Minibinder variants against a MarR family regulator

The target is a MarR family transcriptional regulator from Thomasclavelia.

Target sequence: MKDYEVMFSLNKLAGNIANYANARLKPYGLTFTQLSVLIFLADNQDRTINQKDISMEFDVSHATTVGIVARMHGRSLVKVKACESDRRITNVIITDHGKDMIVQTRKVQEELVQLFSKCLDETEMTNFFKLINKINQVFKT

Starting binder sequence: MYNKPVEEMTSRQLVETLMYEMWKVVTSVKQRQATARIRKRYPGLTLEEAQYLSDGVLEEELNQ

Structure prediction before any mutation:
């Protein structure tokens, strides 16, 4: 008997994806979380991103964000700078090293896309995306 | 990822956008799991202290 609730749970799915991605990123010294934050920063270079923006984007606590950013800063993937207008706000800026890491890991990123594409065809993928959006609309105020 | 409406995206762009959304969910879940493990291992830490340490625990586990 298979425990399909455990296998199908969002938590287990997320864990399986993360474990795979992290193993493939290990040679680059980068975690899945760190790569995700780098991509977010690179996609938003047209505006100032602070730690609260990261917390909201990834649905993690402020304390978690501070820890993630501190470790990325210590590895020169990002710079941190207090906001001039409110020193309680910490701005986070991707470095050239952080951008280079995105480029170096692009093959891993594409492998993950291909793995999803092998298990779900384009119609199933599109429907999955539509279902996620539909559910998000219900919980949006 | 792509700065345009969903209806203007190609099928490839939609797949890439979906993967990015899944990466965000994965990040949140893994951080909560690491936080829970830290709190079990070090019950004297506050929730905030455990949350702060969670990324370091994840990084350490992946390098083993």
């Amino acid at each position: 008997m298979k425990d399909y609730e455990v296998m199908f749970s969002l938590n287990k799915l997320a864990g399986n994806i993360a474990n795979y991605a992290n193993a493939r990123l290990k040679p680059y010294g980068l975690t899945f979380t760190q790569l995700s934050v780098l991509i977010f920063l690179a996609d938003n270079q047209d505006r100032t991103i602070n730690q609260k923006d990261i917390s909201m984007e990834f649905d993690v606590s402020h304390a978690t964000t501070v820890g993630i950013v501190a470790r990325m800063h210590g590895r020169s993937l990002v710079k941190v700078k207090a906001c001039e207008s409110d020193r309680r706000i910490t701005n986070v800026i991707i470095t050239d090293h952080g951008k280079d890491m995105i480029v170096q890991t692009r093959k891993v990123q594409e492998e993950l896309v291909q793995l999803f594409s092998k298990c779900l065809d384009e119609t199933e993928m599109t429907n999955f995306f539509k279902l996620i959006n539909k559910i998000n609309q219900v919980f949006k105020t | 990822m792509y700065n345009k409406p969903v209806e203007e995206m190609t099928s490839r762009q939609l797949v890439e956008t979906l993967m990015y959304e899944m990466w965000k969910v994965v990040t949140s879940v893994k951080q909560r799991q690491a936080t829970a493990r830290i709190r079990k291992r070090y019950p004297g830490l506050t929730l905030e202290e455990a949350q702060y340490l969670s990324d370091g625990v994840l990084e350490e586990e992946l390098n083993q």

Every structure and every effect on binding described here comes from computation, not experiment.

The first design combines Q33Y and N63T. Binder Q33 hydrogen-bonds to target N11, while binder N63 only grazes target K26. Predicted binding is weaker than for the start. Neither new residue keeps a steady contact, so the lost hydrogen bond is a plausible cause, though the swaps are not separated.

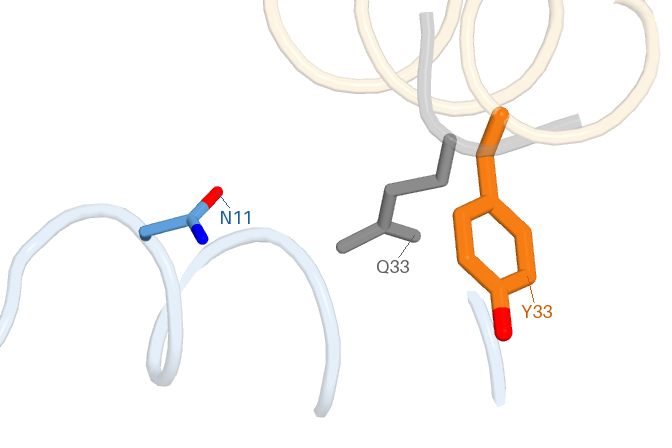
Q33Y near target N11, with the old side chain gray, the new one orange and the target's residues blue. Dashes in these pictures mark polar contacts in a single prediction; the text follows the consensus of the predictions, so the two can differ.

D55L changes a residue in the binder's second helix that hydrogen-bonds to target Q34 and rests against I68 and R71. The design comes out far behind the start in the prediction, and it cannot be placed reliably on the target. Leucine can neither form that bond nor complement the arginine's positive charge, which probably explains the loss.

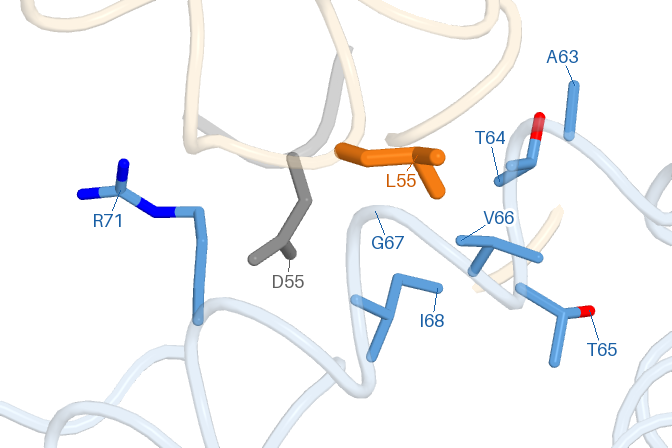
D55L, laid onto the earlier design's pose, near target G67, I68 and R71.

Q51L comes with N63H. Binder Q51 hydrogen-bonds to target S61 and lies against A63 and T64; binder N63 brushes target K26. Predicted binding is much weaker than for the start, with no dependable bound arrangement. Losing the glutamine's polar contact seems the likelier cause, although N63H may contribute.

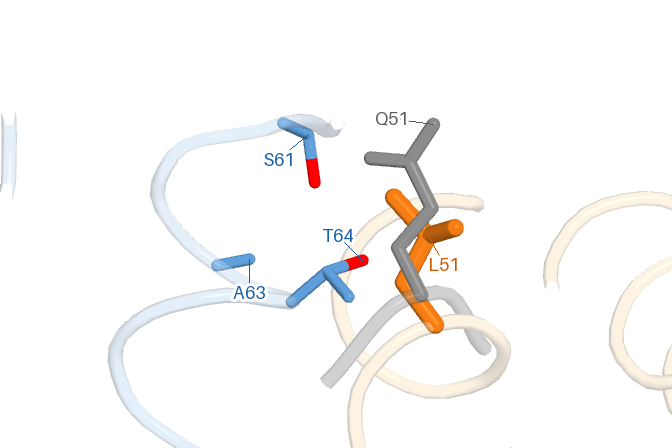
Q51L beside target S61, A63 and T64.

Another design pairs S54T with D55L. Binder S54 scarcely reaches target T64, while binder D55 meets target Q34, I68 and R71. The pair falls far behind the start in the prediction. Its placement is uncertain, as with D55L alone, so the neighboring threonine apparently cannot make up for the missing aspartate.

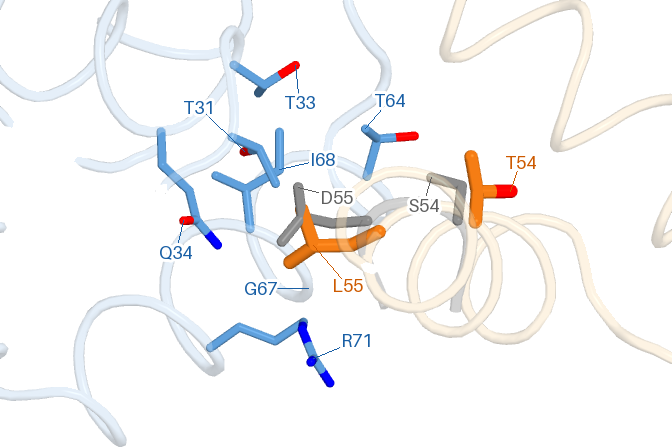
D55L and S54T, laid onto the earlier design's pose, near target Q34, T64, I68 and R71.

Y52E replaces a ring that lies over target V66 and G67. Predicted binding drops far below that of the start, and no convincing complex emerges. Glycine leaves room for a flat ring to approach the target helix, and a charged glutamate is probably a poor cover for that patch.

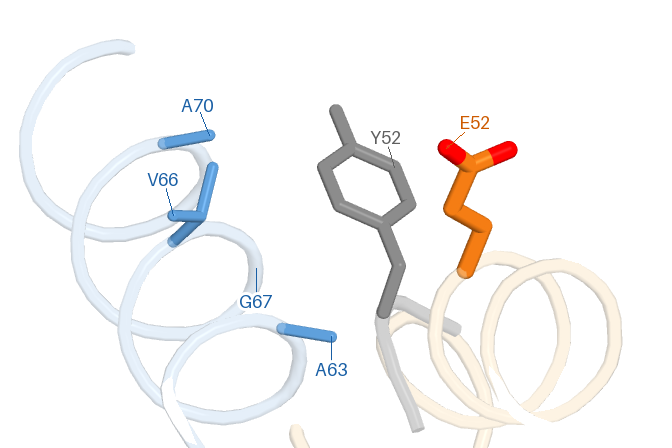
Y52E, laid onto the earlier design's pose, near target V66 and G67.

In the binder's first helix, S11F changes a serine that only skims target E122. Predicted binding is stronger, and this becomes the best design so far. The phenylalanine sits against target S117, D121, E122 and M125, probably covering surface that serine is too short to reach. Elsewhere, binder M22 and Q51 gain packing against target I17 and S61 respectively, while binder V29 loses target A14.

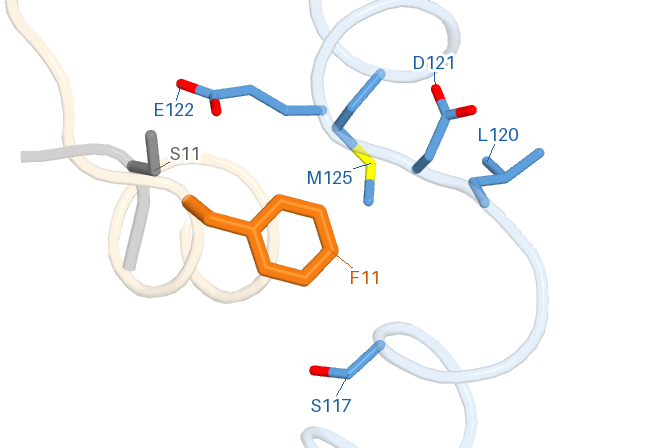
S11F among target S117, L120, D121, E122 and M125.

With F11 carried forward, R32Y replaces an arginine that forms a salt bridge with target D59 and hydrogen-bonds to its backbone. The design comes out far behind in the prediction, with no reliable placement. This acidic spot on a target loop likely needs the positive charge that tyrosine lacks.

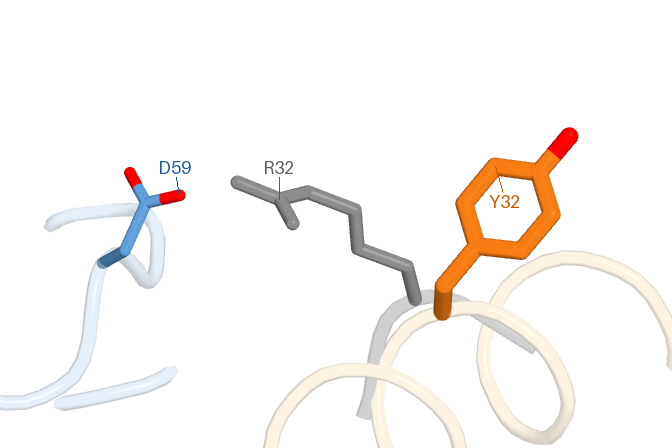
R32Y, laid onto the earlier design's pose, beside target D59.

F11Y and G56E are made together. Binder F11 covers the target patch around M125, and binder G56 lightly touches target R71. Predicted binding is much weaker. Yet the tyrosine keeps the patch, reaches target V113, and hydrogen-bonds to the backbone of F116, S117 and L120, while the glutamate still only grazes R71. Binder V15 loses target M125, but other contacts appear. The contacts do not explain the result, and neither swap can be blamed alone.

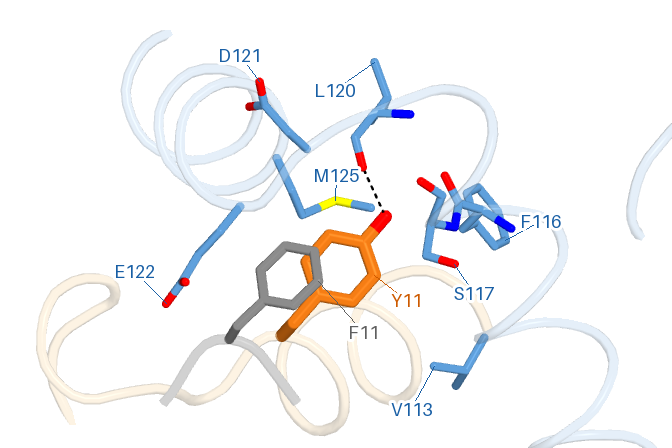
F11Y among target V113, F116, S117, L120 and M125.

L18I and V26L alter two nonpolar positions. Binder L18 nestles among target F116, M125, F128 and F129, and binder V26 meets target A14, A18 and F32. The prediction puts this design far behind the best design so far. The isoleucine loses F116 and the new leucine keeps only A14, suggesting that shape matters as well as hydrophobicity at one or both sites.

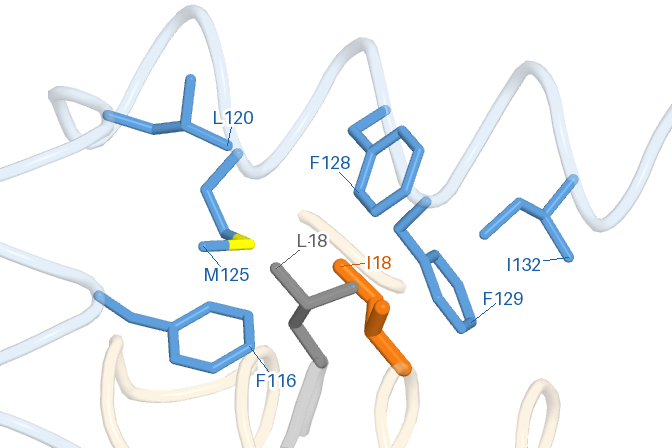
L18I among target F116, M125, F128 and F129.

M1Q and L62V lie near opposite ends of the binder. M1 just reaches target D43, while L62 leans on target N22 and T31 and hydrogen-bonds through its backbone to target K26. Predicted binding weakens sharply, and the bound arrangement becomes uncertain. The shorter valine, which also suits helices less well, is the likelier cause, though it is not tested alone.

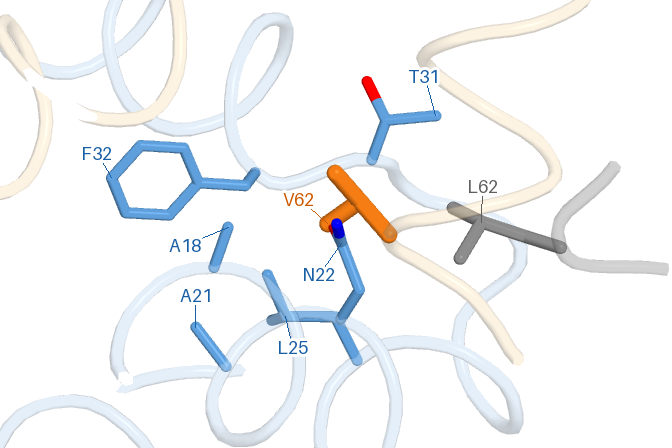
L62V, laid onto the earlier design's pose, near target N22, T31 and F32.

T17M accompanies Y20R. Binder T17 rests on target F129, and binder Y20 hydrogen-bonds to target E57. This design finishes far behind in the prediction and has no trustworthy placement. Arginine might seem a natural partner for E57, but without reliable contacts the cause of the loss remains open.

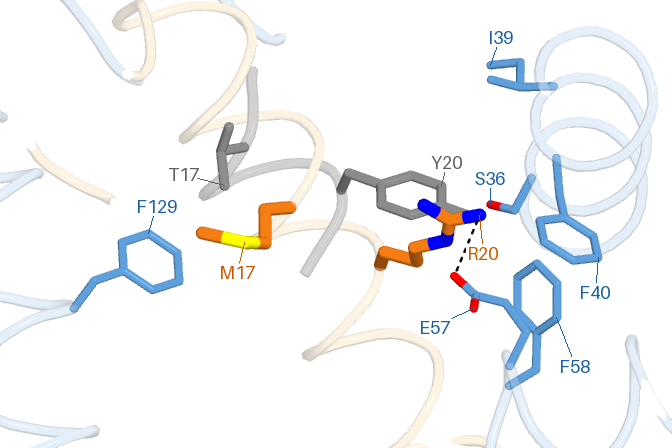
Y20R and T17M with target I39, F40, E57, F58 and F129.

W23L is paired with Q31H. Binder W23 lies against target F32, L35, S36 and L112; binder Q31 hydrogen-bonds to target T33 and touches V60 and T64. Predicted binding is much stronger, and both swaps join F11 in the best design so far. The leucine only brushes target I17, F32 and S36, while the histidine sits against T33, T64 and I68 without the hydrogen bond. Binder E7 also gains target K130. Tryptophan may have crowded its site, or histidine may fit better, but the contacts do not settle which swap helps.

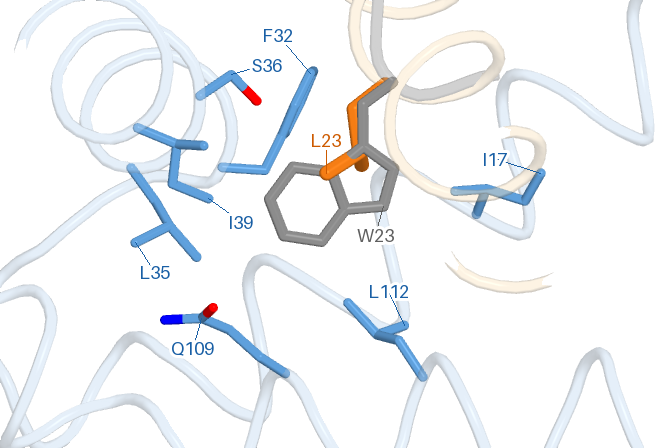
W23L among target I17, F32, L35, S36 and L112.

F11K replaces the ring that meets target S117, D121, E122 and M125. Predicted binding is about the same, so F11 stays. Lysine keeps these contacts except D121, while binder L18 loses target M125. Its long chain, with a charge suited to the acidic neighbors, may substitute for the ring, suggesting that reach matters more here than aromaticity.

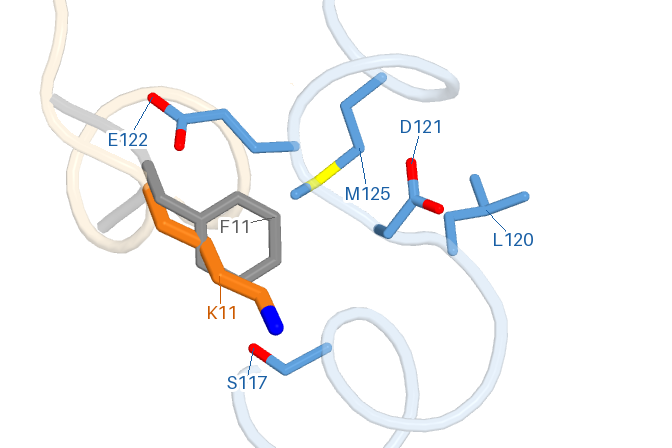
F11K beside target S117, D121, E122 and M125.

L23P changes the leucine in light contact with target I17, F32 and S36. The design lands far behind in the prediction. Proline still meets F32 and S36, but binder L18 loses target M125 and F128. Lacking a backbone amide hydrogen, proline probably distorts the first helix and disturbs packing farther along it.

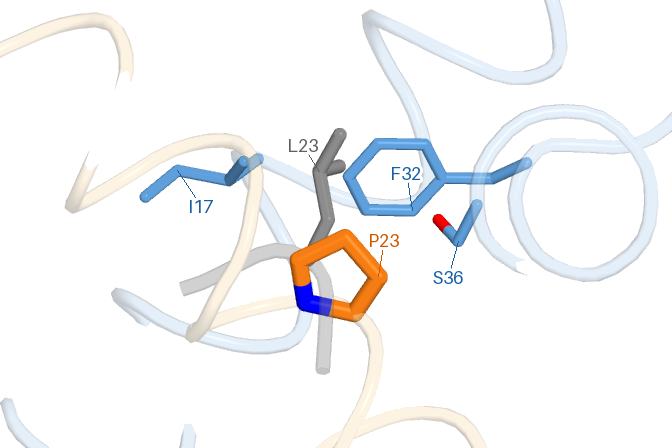
L23P near target I17, F32 and S36.

M19A shortens a side chain that touches target L112 and F116. The prediction is essentially level, and M19 is retained. Alanine keeps only the F116 contact, so the methionine's extra reach appears to add little.

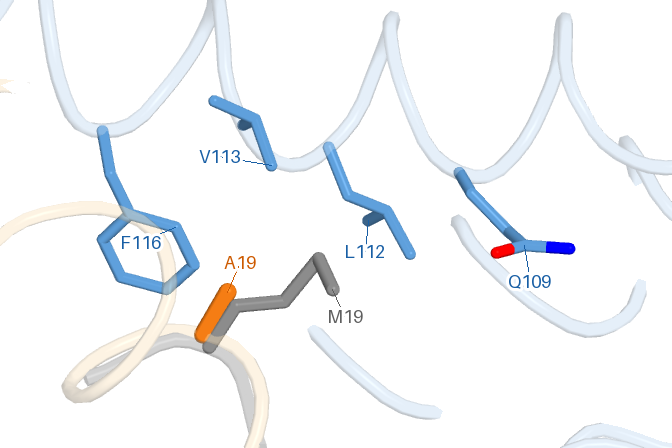
M19A near target Q109, L112, V113 and F116.

Y20F removes the hydroxyl from a residue that rests on target I39 and hydrogen-bonds to E57. Predicted binding hardly changes, and Y20 stays. Phenylalanine lies against target I39, F40 and F58, so either the bond is worth little or the added nonpolar contact offsets its loss.

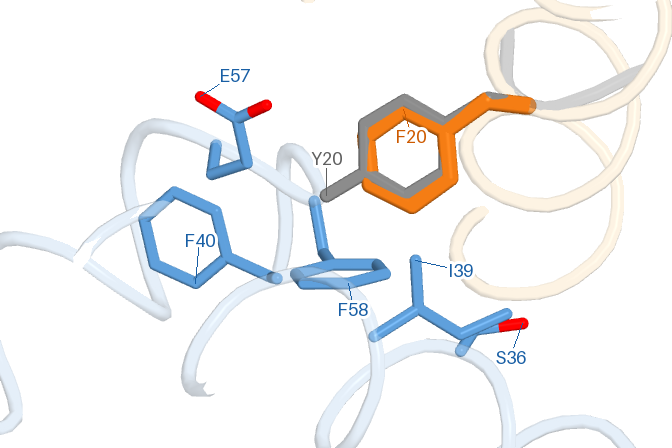
Y20F among target I39, F40, E57 and F58.

V25F enlarges a binder residue that has no consistent contact with the target. The design comes out ahead in the prediction, and the swap is kept. The ring reaches target A14, whose small side chain probably leaves room for it. Binder M19 also gains contact with target Q109, and binder T27 hydrogen-bonds to target T33, so a small shift of the helix may contribute.

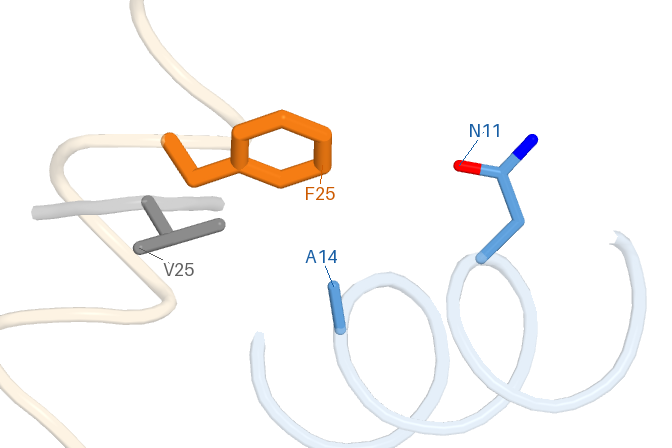
V25F beside target N11 and A14.

The best design overall carries S11F, W23L, V25F and Q31H. Its predicted binding is much stronger than that of the start, and its interface is modelled with confidence.

Final binder sequence: MYNKPVEEMTFRQLVETLMYEMLKFVTSVKHRQATARIRKRYPGLTLEEAQYLSDGVLEEELNQ

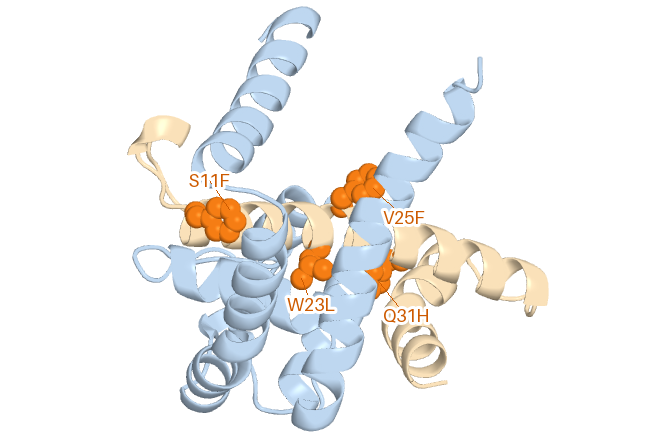
The whole final complex, with the target pale blue, the binder pale orange and the side chains that differ from the start as orange spheres.

Along the binder's first helix, the predictions favor a well-fitted nonpolar face. Position 11 does better with a long side chain, phenylalanine or lysine, reaching toward target M125, and position 25 with phenylalanine over target A14. Binder L23 and H31 are favored as a pair, and L18 and V26 are best kept together. There is more freedom at position 19, which tolerates alanine, and at position 20, which accepts tyrosine or phenylalanine.

The predictions also favor specific partners elsewhere: binder R32 against target D59, binder D55 beside target Q34 and R71, and the ring of binder Y52 over target V66 and G67. Binder Q51 and L62, and less strongly Q33, look worth keeping, though that evidence comes from paired swaps. The predictions argue against proline in the middle of the first helix, glutamate at position 52, and trading the charged anchors for nonpolar or aromatic side chains. They also disfavor T17M with Y20R, and F11Y with G56E, whose added contacts come with much weaker predicted binding.